Scientist: The target is a polymerase beta nucleotidyltransferase domain-containing protein from the Parcubacteria group.

Target sequence: MSSIQQKKLPEQELQRLGVDAVYLFGSQAEGVAGEASDIDVGILLKTPIPKPESVTSIYHALFNILSDSFDMSNFRTIDIVFLDRAPLELCFDVIQHGIVLYESSQTIRTEFEERVAALYRDFQPILKQFNEAVLEKI

Starting minibinder: SMSEEEIDEMEELLEEAEYLLNEGELSYEEEQEIGEKLLEAVNKIDVDFSEEDKAAILEAYRETKRLGMNSARGMAFVFRAFVKALR

Structure prediction before any mutation:
Amino acid sequence: MSSIQQKKLPEQELQRLGVDAVYLFGSQAEGVAGEASDIDVGILLKTPIPKPESVTSIYHALFNILSDSFDMSNFRTIDIVFLDRAPLELCFDVIQHGIVLYESSQTIRTEFEERVAALYRDFQPILKQFNEAVLEKI
Amino acid sequence: SMSEEEIDEMEELLEEAEYLLNEGELSYEEEQEIGEKLLEAVNKIDVDFSEEDKAAILEAYRETKRLGMNSARGMAFVFRAFVKALR
Repeated sequence: MSSIQQKKLPEQELQRLGVDAVYLFGSQAEGVAGEASDIDVGILLKTPIPKPESVTSIYHALFNILSDSFDMSNFRTIDIVFLDRAPLELCFDVIQHGIVLYESSQTIRTEFEERVAALYRDFQPILKQFNEAVLEKI
Repeated sequence: SMSEEEIDEMEELLEEAEYLLNEGELSYEEEQEIGEKLLEAVNKIDVDFSEEDKAAILEAYRETKRLGMNSARGMAFVFRAFVKALR
């Protein structure tokens, strides 16, 4: 259990909200956080949020749940990232270096992680070819 | 060499890519598609750039490496330098 987490997340409430996974990531998950480091949390939802304006109520509910579970001293705040809308590179970092704090189903989380990894792997040749093309054209 | 129409198409692609990437609502597959389009566009460039333009493009490229921009956004950043040089 990460030292920043003071109690377990309320699993039934997360299930009611449609949360399929919660990840701690960033400096807190990697053990390099300072006293004032923010808490980076990745959220996988069962149903992707359709628009940014629609996130307000679920964001507030999640912030309240998470703030009750983490050490919020030292002016820390929680940065919530919805993984279904996050850049692929960030999602890959979360699944590679993050700590799983909650999952509704190991199968669902594993399938999500396999999908992100496959997409990230498919992107690497595109990036490599782009870098080579840039250098060839100049 | 490139026609004015081909250069206009490069500029239009850049504007579309930047608009979509800055809205922050792209799926993983959509971001990959943007990356593929940017790669295809760079491969189509057929211009003997001036040394000044080459240096500017190279600096944009190096900046993405310094900042760790291994993403479609980083690719668009470099592509913008190409579009400037084409004009």

Colleague: All structures and binding outcomes here are predictions, with no measurements behind them.

Scientist: What does A72N do in the binder's fourth helix?

Colleague: It leaves predicted binding about the same. Alanine only grazes target F123, and the larger, polar asparagine does likewise. The starting sequence remains the working design.

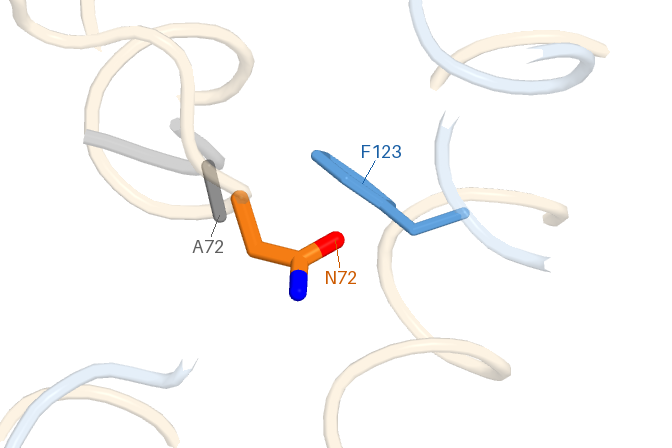
A72N beside target F123, with the old side chain gray, the new one orange and target residues blue. Each close-up shows one of several predicted models, with close polar atoms joined by dashes; a bond that most other predictions lack is treated as absent in the text.

Scientist: And E36R+L38I, in helix 2?

Colleague: That mutant is favored by the calculation and becomes the working design. Binder position 36 reverses charge but still rests against target I126, while isoleucine at 38 brushes target F130 as leucine does. Elsewhere, binder Y28 and Q32 gain hydrogen bonds to the backbone of target A86 and L119, respectively, and binder L39 replaces Q32 against target I126. Those adjustments may help, but neither substitution can be credited alone.

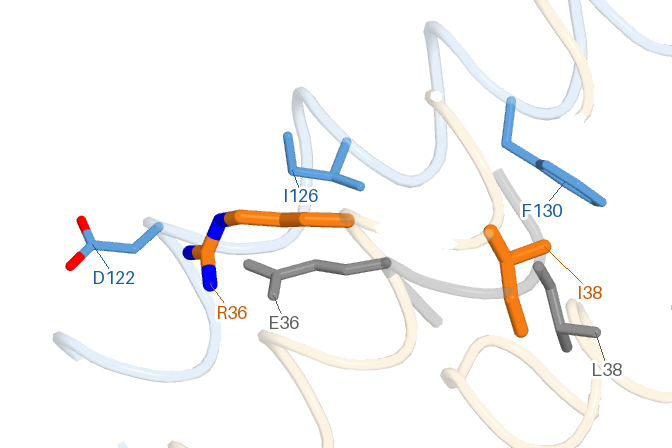
E36R+L38I with target D122, I126 and F130.

Scientist: How does A72F+M75T fare in helix 4?

Colleague: It is expected to be a much weaker binder. The long, flexible M75 side chain lies against target F123, L127 and F130, whereas threonine reaches only F130. Phenylalanine at 72 finds no stable contact, and binder K65 loses its hydrogen bond to target N131. Uncovering the hydrophobic patch is a plausible cost, though the substitutions are not separated.

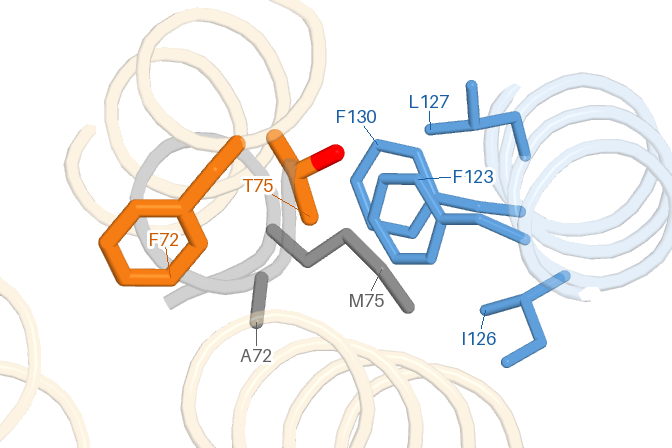
A72F+M75T with target F123, I126, L127 and F130.

Scientist: What about E25L, in the loop before helix 2?

Colleague: It is predicted to diminish binding. The glutamate sits at the fringe of target K51 and R85, while leucine settles against target P50. In this setting, the new nonpolar contact may not repay the loss of a negative charge near those basic residues.

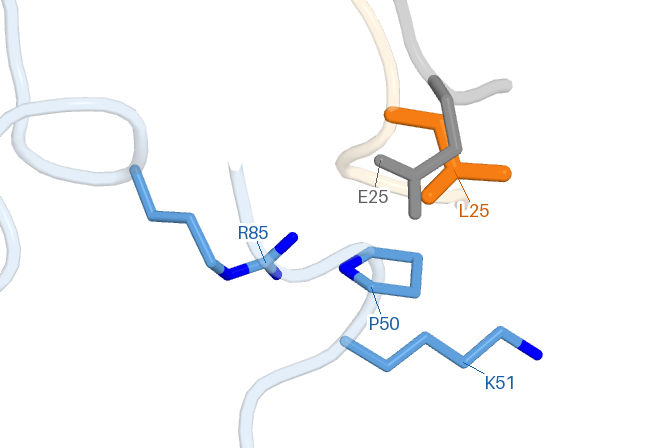
E25L with target P50, K51 and R85.

Scientist: Suppose helix 2 carries G35T+L39F.

Colleague: The calculation disfavors it. Threonine meets target F123, which glycine hardly reaches. Phenylalanine keeps the leucine's contacts with target Q129 and F130 but loses I126, and binder R36 also leaves I126. The added bulk may shift how the helix sits, though either substitution could be responsible.

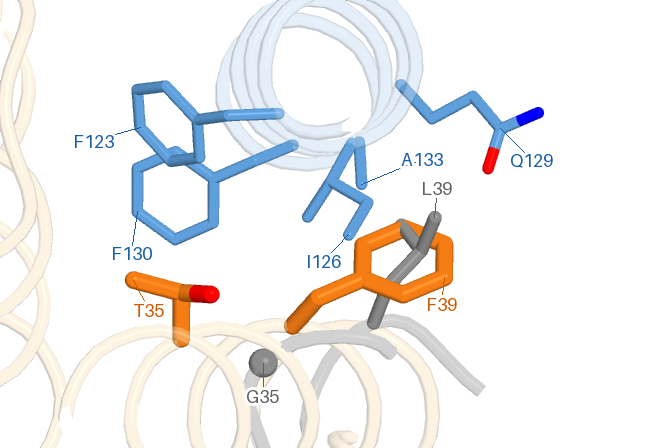
G35T+L39F with target F123, I126, Q129, F130 and A133.

Scientist: What happens with I38L, which restores the starting residue?

Colleague: This mutant is expected to be a weaker binder, so I38 stays. Both isomers only skim target F130, so direct contact does not explain the difference. Binder Y28 loses its hydrogen bond to target A86 while gaining contact with target C91 and V116, suggesting that side-chain shape at 38 acts indirectly along the helix.

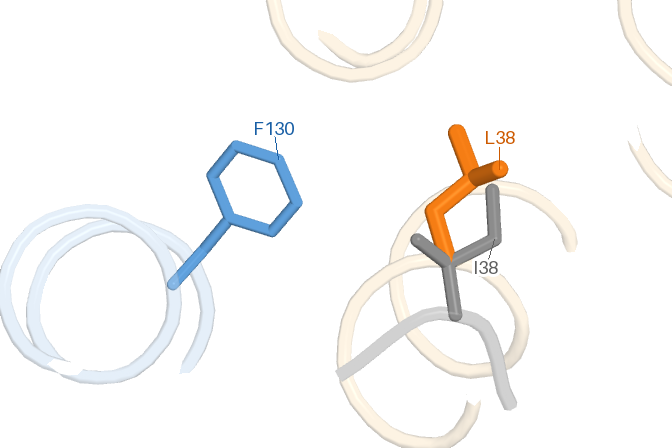
I38L beside target F130.

Scientist: And N43W, at the end of helix 2?

Colleague: It is disfavored by the calculation. Tryptophan preserves the backbone hydrogen bond to target K137 and adds packing against target A133, E136 and K137. However, binder Y28 loses its hydrogen bonds to target L83 and A86, and binder L39 leaves target I126. Accommodating the large ring may disturb the rest of the helix.

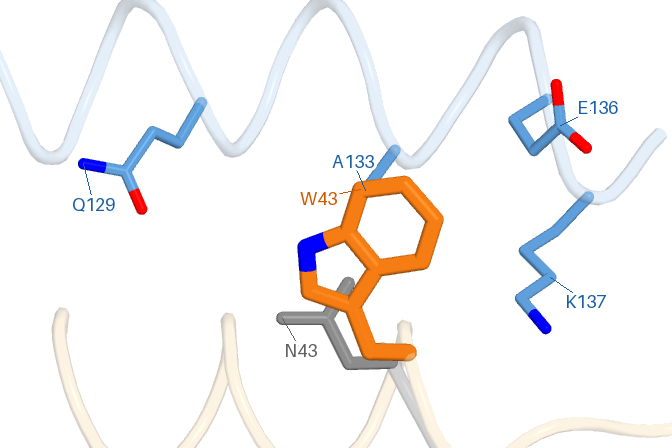
N43W with target Q129, A133, E136 and K137.

Scientist: What comes of Y28I+L58K+S71V, in helix 2, helix 3 and the following loop?

Colleague: Together they are predicted to diminish binding greatly. Isoleucine retains contact with target L88 and L119 but has no hydroxyl to bond with the backbone of L83 and A86. Lysine still touches target I138, and valine gains packing on target E89, F123 and L127, plus a backbone hydrogen bond to E89. Binder M75, meanwhile, loses target L127. The cost cannot be assigned to one substitution.

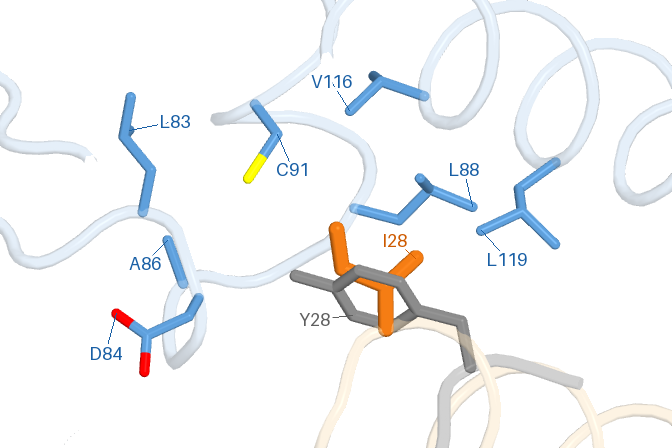
Y28I with target residues including L83, A86, L88 and L119.

Scientist: What does Y28V do by itself?

Colleague: The mutant is expected to be a weaker binder. Valine also keeps target L88 and L119 and gives up the tyrosine's hydrogen bonds. Losing them with no new contact in exchange may be the problem, and a beta-branched residue is generally less comfortable in a helix.

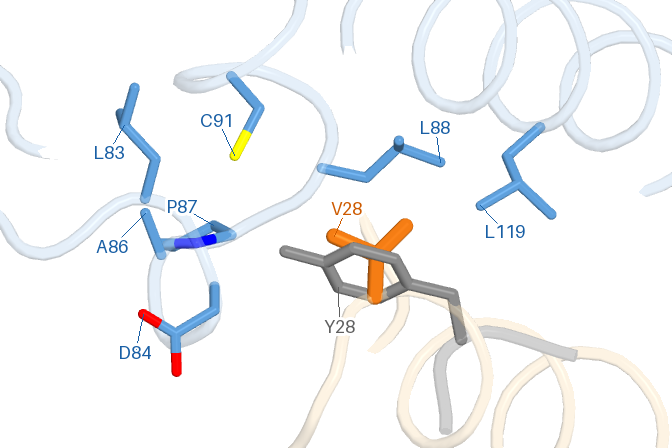
Y28V with target residues including L83, A86, L88 and L119.

Scientist: How about Y61V+G68H, in helix 3 and the loop after it?

Colleague: The calculation disfavors the pair. Binder Y61 spreads over target N131, V134 and L135, whereas valine scarcely reaches V134. Binder K65 also loses its hydrogen bond to target N131. Glycine at 68 grazes target E89, and histidine has no lasting partner. Reduced packing at 61 may contribute, but its effect is not isolated.

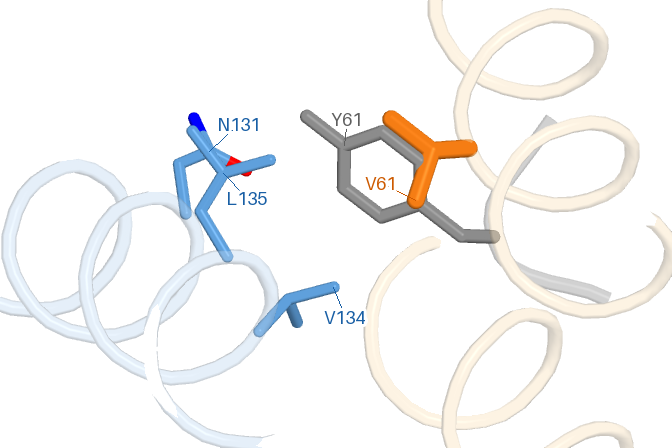
Y61V with target N131, V134 and L135.

Scientist: And E29W+L58M+M75E, across helices 2, 3 and 4?

Colleague: That is expected to be a far weaker binder. Tryptophan forfeits the glutamate's salt bridge to target R115 and its contact with L119. Methionine at 58 stays on target I138. Glutamate at 75 keeps target F130 but loses F123 and L127, and brings a charge to a hydrophobic surface. The changes at 29 and 75 are both plausible causes.

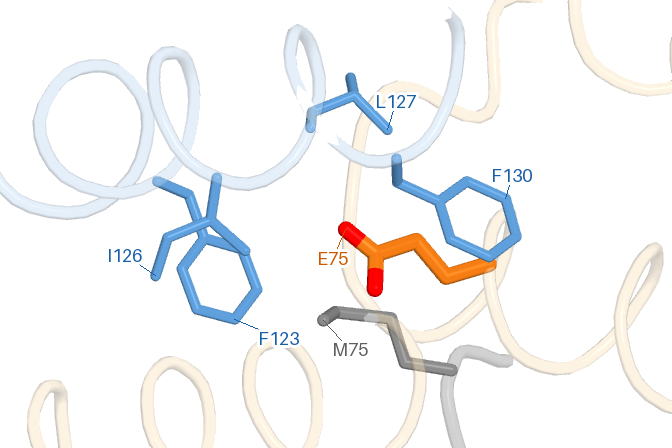
M75E with target F123, I126, L127 and F130.

Scientist: What about E25L+L26A+Y28L, where the loop enters helix 2?

Colleague: This combination is predicted to boost binding and becomes the working design. Binder L25 rests on target K51, A26 edges toward target D84 and R85, and L28 sits against target L88 and C91. The tyrosine's hydrogen bonds disappear, but binder E31 now lies against target P87 and L88 and bonds to the L88 backbone, which may compensate. E25L alone is disfavored, so the gain seems to need one or both of its companions.

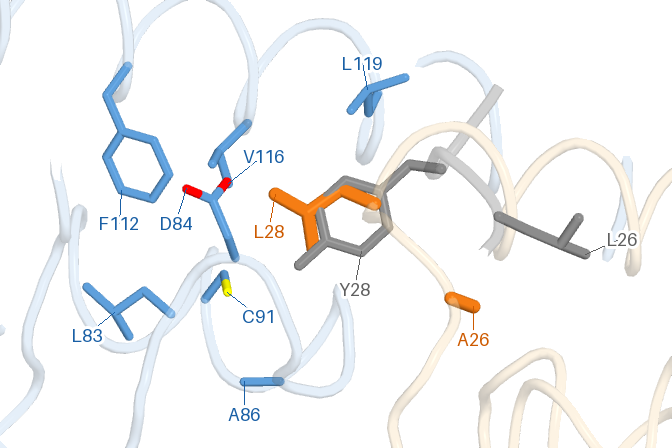
L26A+Y28L with target residues including L83, D84, A86 and C91.

Scientist: Farther along helix 2, what does V42L do?

Colleague: Predicted binding hardly changes, so V42 stays. Leucine keeps target F130 and A133, extends to V134 and K137, and makes a backbone hydrogen bond to K137. Binder N43 loses its own bond to that residue, so gains and losses may cancel.

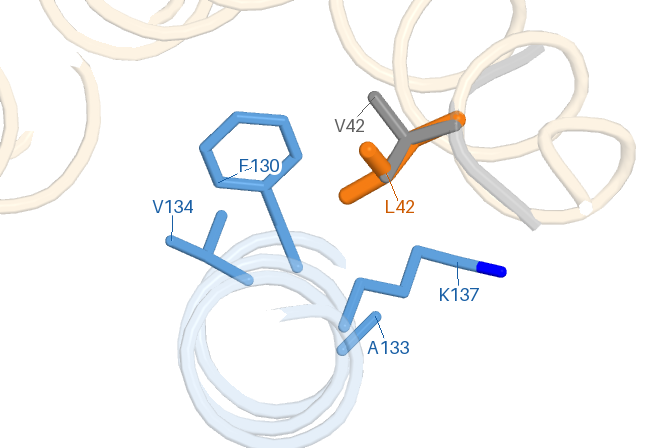
V42L with target F130, A133, V134 and K137.

Scientist: How does S27T+L28E+F82W compare?

Colleague: It is strongly disfavored by the calculation. Threonine in the loop, like serine, only skirts target D84 and R85. Tryptophan in helix 4 adds target F130 to the phenylalanine's contacts. Glutamate at 28 gains a salt bridge to target R115, yet also lies against the target's nonpolar L88 and acidic D84. That setting may penalize a negative charge, although the other substitutions could contribute.

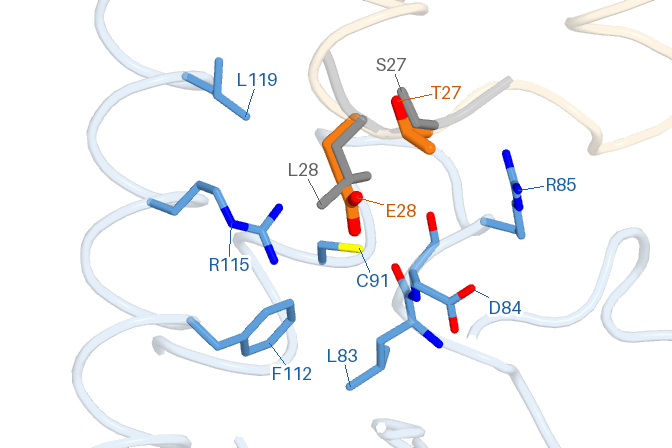
S27T+L28E with target residues including D84, R85, C91 and R115.

Scientist: And L28F alone?

Colleague: It is predicted to diminish binding. Phenylalanine keeps target L88 and C91 and also reaches F112, R115, V116 and L119. Elsewhere, binder E29 loses target L119 and binder N70 loses target L127, while other contacts form. The contacts give no clear explanation, and a broader footprint need not mean a better fit.

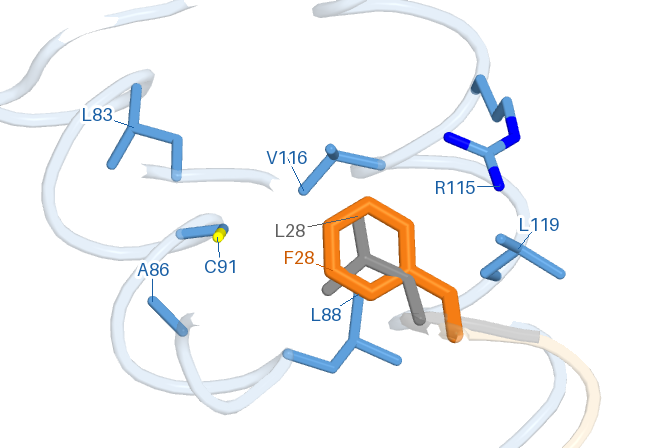
L28F with target residues including L88, C91, R115, V116 and L119.

Scientist: What is the effect of L39Y in helix 2?

Colleague: The calculation has no real preference, and L39 is retained. Tyrosine keeps target Q129 and F130 and exchanges I126 for A133, apparently an even trade. An aromatic ring can therefore fit here, which cautions against blaming L39F alone for the G35T+L39F result.

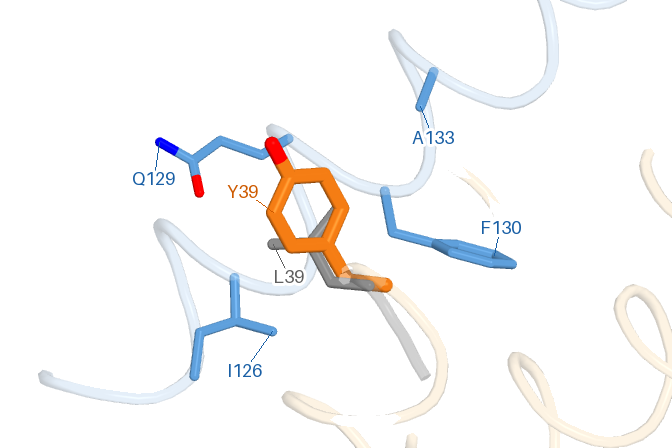
L39Y with target I126, Q129, F130 and A133.

Scientist: What about Q32V, in the same helix?

Colleague: This mutant is expected to be a stronger binder and becomes the working design. Glutamine's hydrogen bond to the backbone of target L119 gives way to valine packing against L119 and F123, and binder M75 regains target L127. A compact nonpolar side chain probably suits this hydrophobic stretch better than an amide, despite its beta branching.

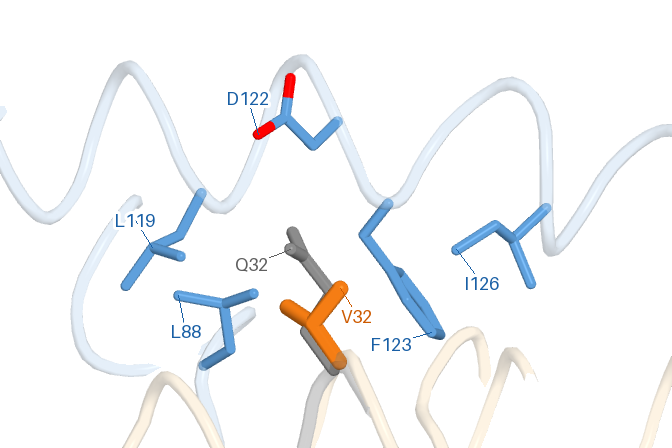
Q32V with target L88, L119, D122, F123 and I126.

Scientist: And N43R+Y61N+F82W, in helices 2, 3 and 4?

Colleague: Binding is predicted to stay about level, so the working design is unchanged. Arginine keeps the backbone bond to target K137 and adds a hydrogen bond to Q129. Asparagine at 61 holds target V134 but loses N131 and L135. Tryptophan adds target I138 to V134 and K137, while binder V78 loses V134. Gains may offset losses, or each change may matter little.

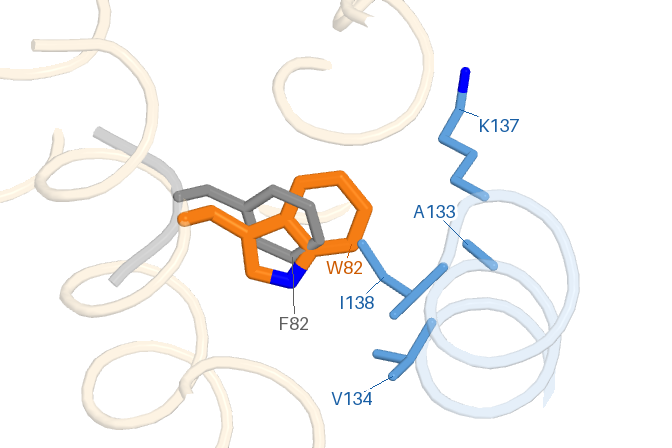
F82W with target A133, V134, K137 and I138.

Scientist: Which design ranks highest overall?

Colleague: The one carrying E25L+L26A+Y28L+Q32V+E36R+L38I. It is expected to be a much stronger binder than the start, and its interface is modelled with confidence.

Final sequence: SMSEEEIDEMEELLEEAEYLLNEGLASLEEEVEIGRKILEAVNKIDVDFSEEDKAAILEAYRETKRLGMNSARGMAFVFRAFVKALR

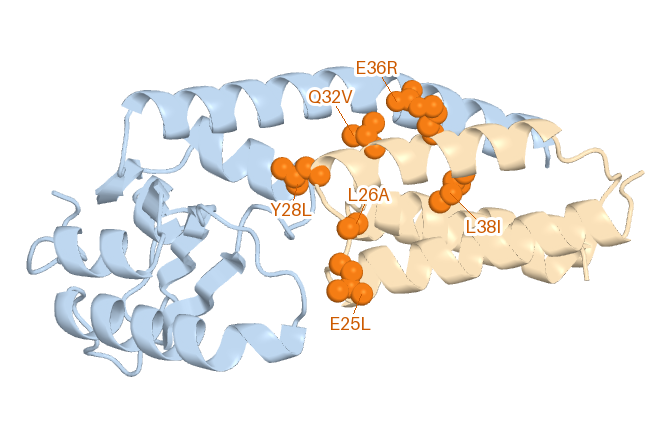
The final complex, with the target pale blue, the binder pale orange and side chains that differ from the start as orange spheres.

Scientist: So what does this target want from a binder?

Colleague: The predictions favor nonpolar coverage of its helical surface from L119 to V134, and of the patch at L88 and C91. Binder helix 2 supplies much of it, with leucine at 28, valine at 32, isoleucine at 38 and hydrophobic residues at 39 and 42, where larger ones are tolerated. In helix 4, methionine at 75 spans target F123, I126, L127 and F130, while binder Y61, V78 and F82 gather around target V134.

The favored design also has polar anchors: binder E29 pairs with target R115, E31 bonds to target L88, K65 bonds to target N131, and the backbone at binder 43 and 45 holds target K137. Arginine at 36 is supported only alongside I38.

The calculation argues against valine or phenylalanine at binder 28, leucine at 38 and tryptophan at 43. With less certainty, because they come in combinations, it also discourages a charge at 28, a short or charged residue at 75, and losing the salt bridge at 29. Extra bulk alone is not enough: the predictions favor side chains that fit while keeping the rest of the interface seated.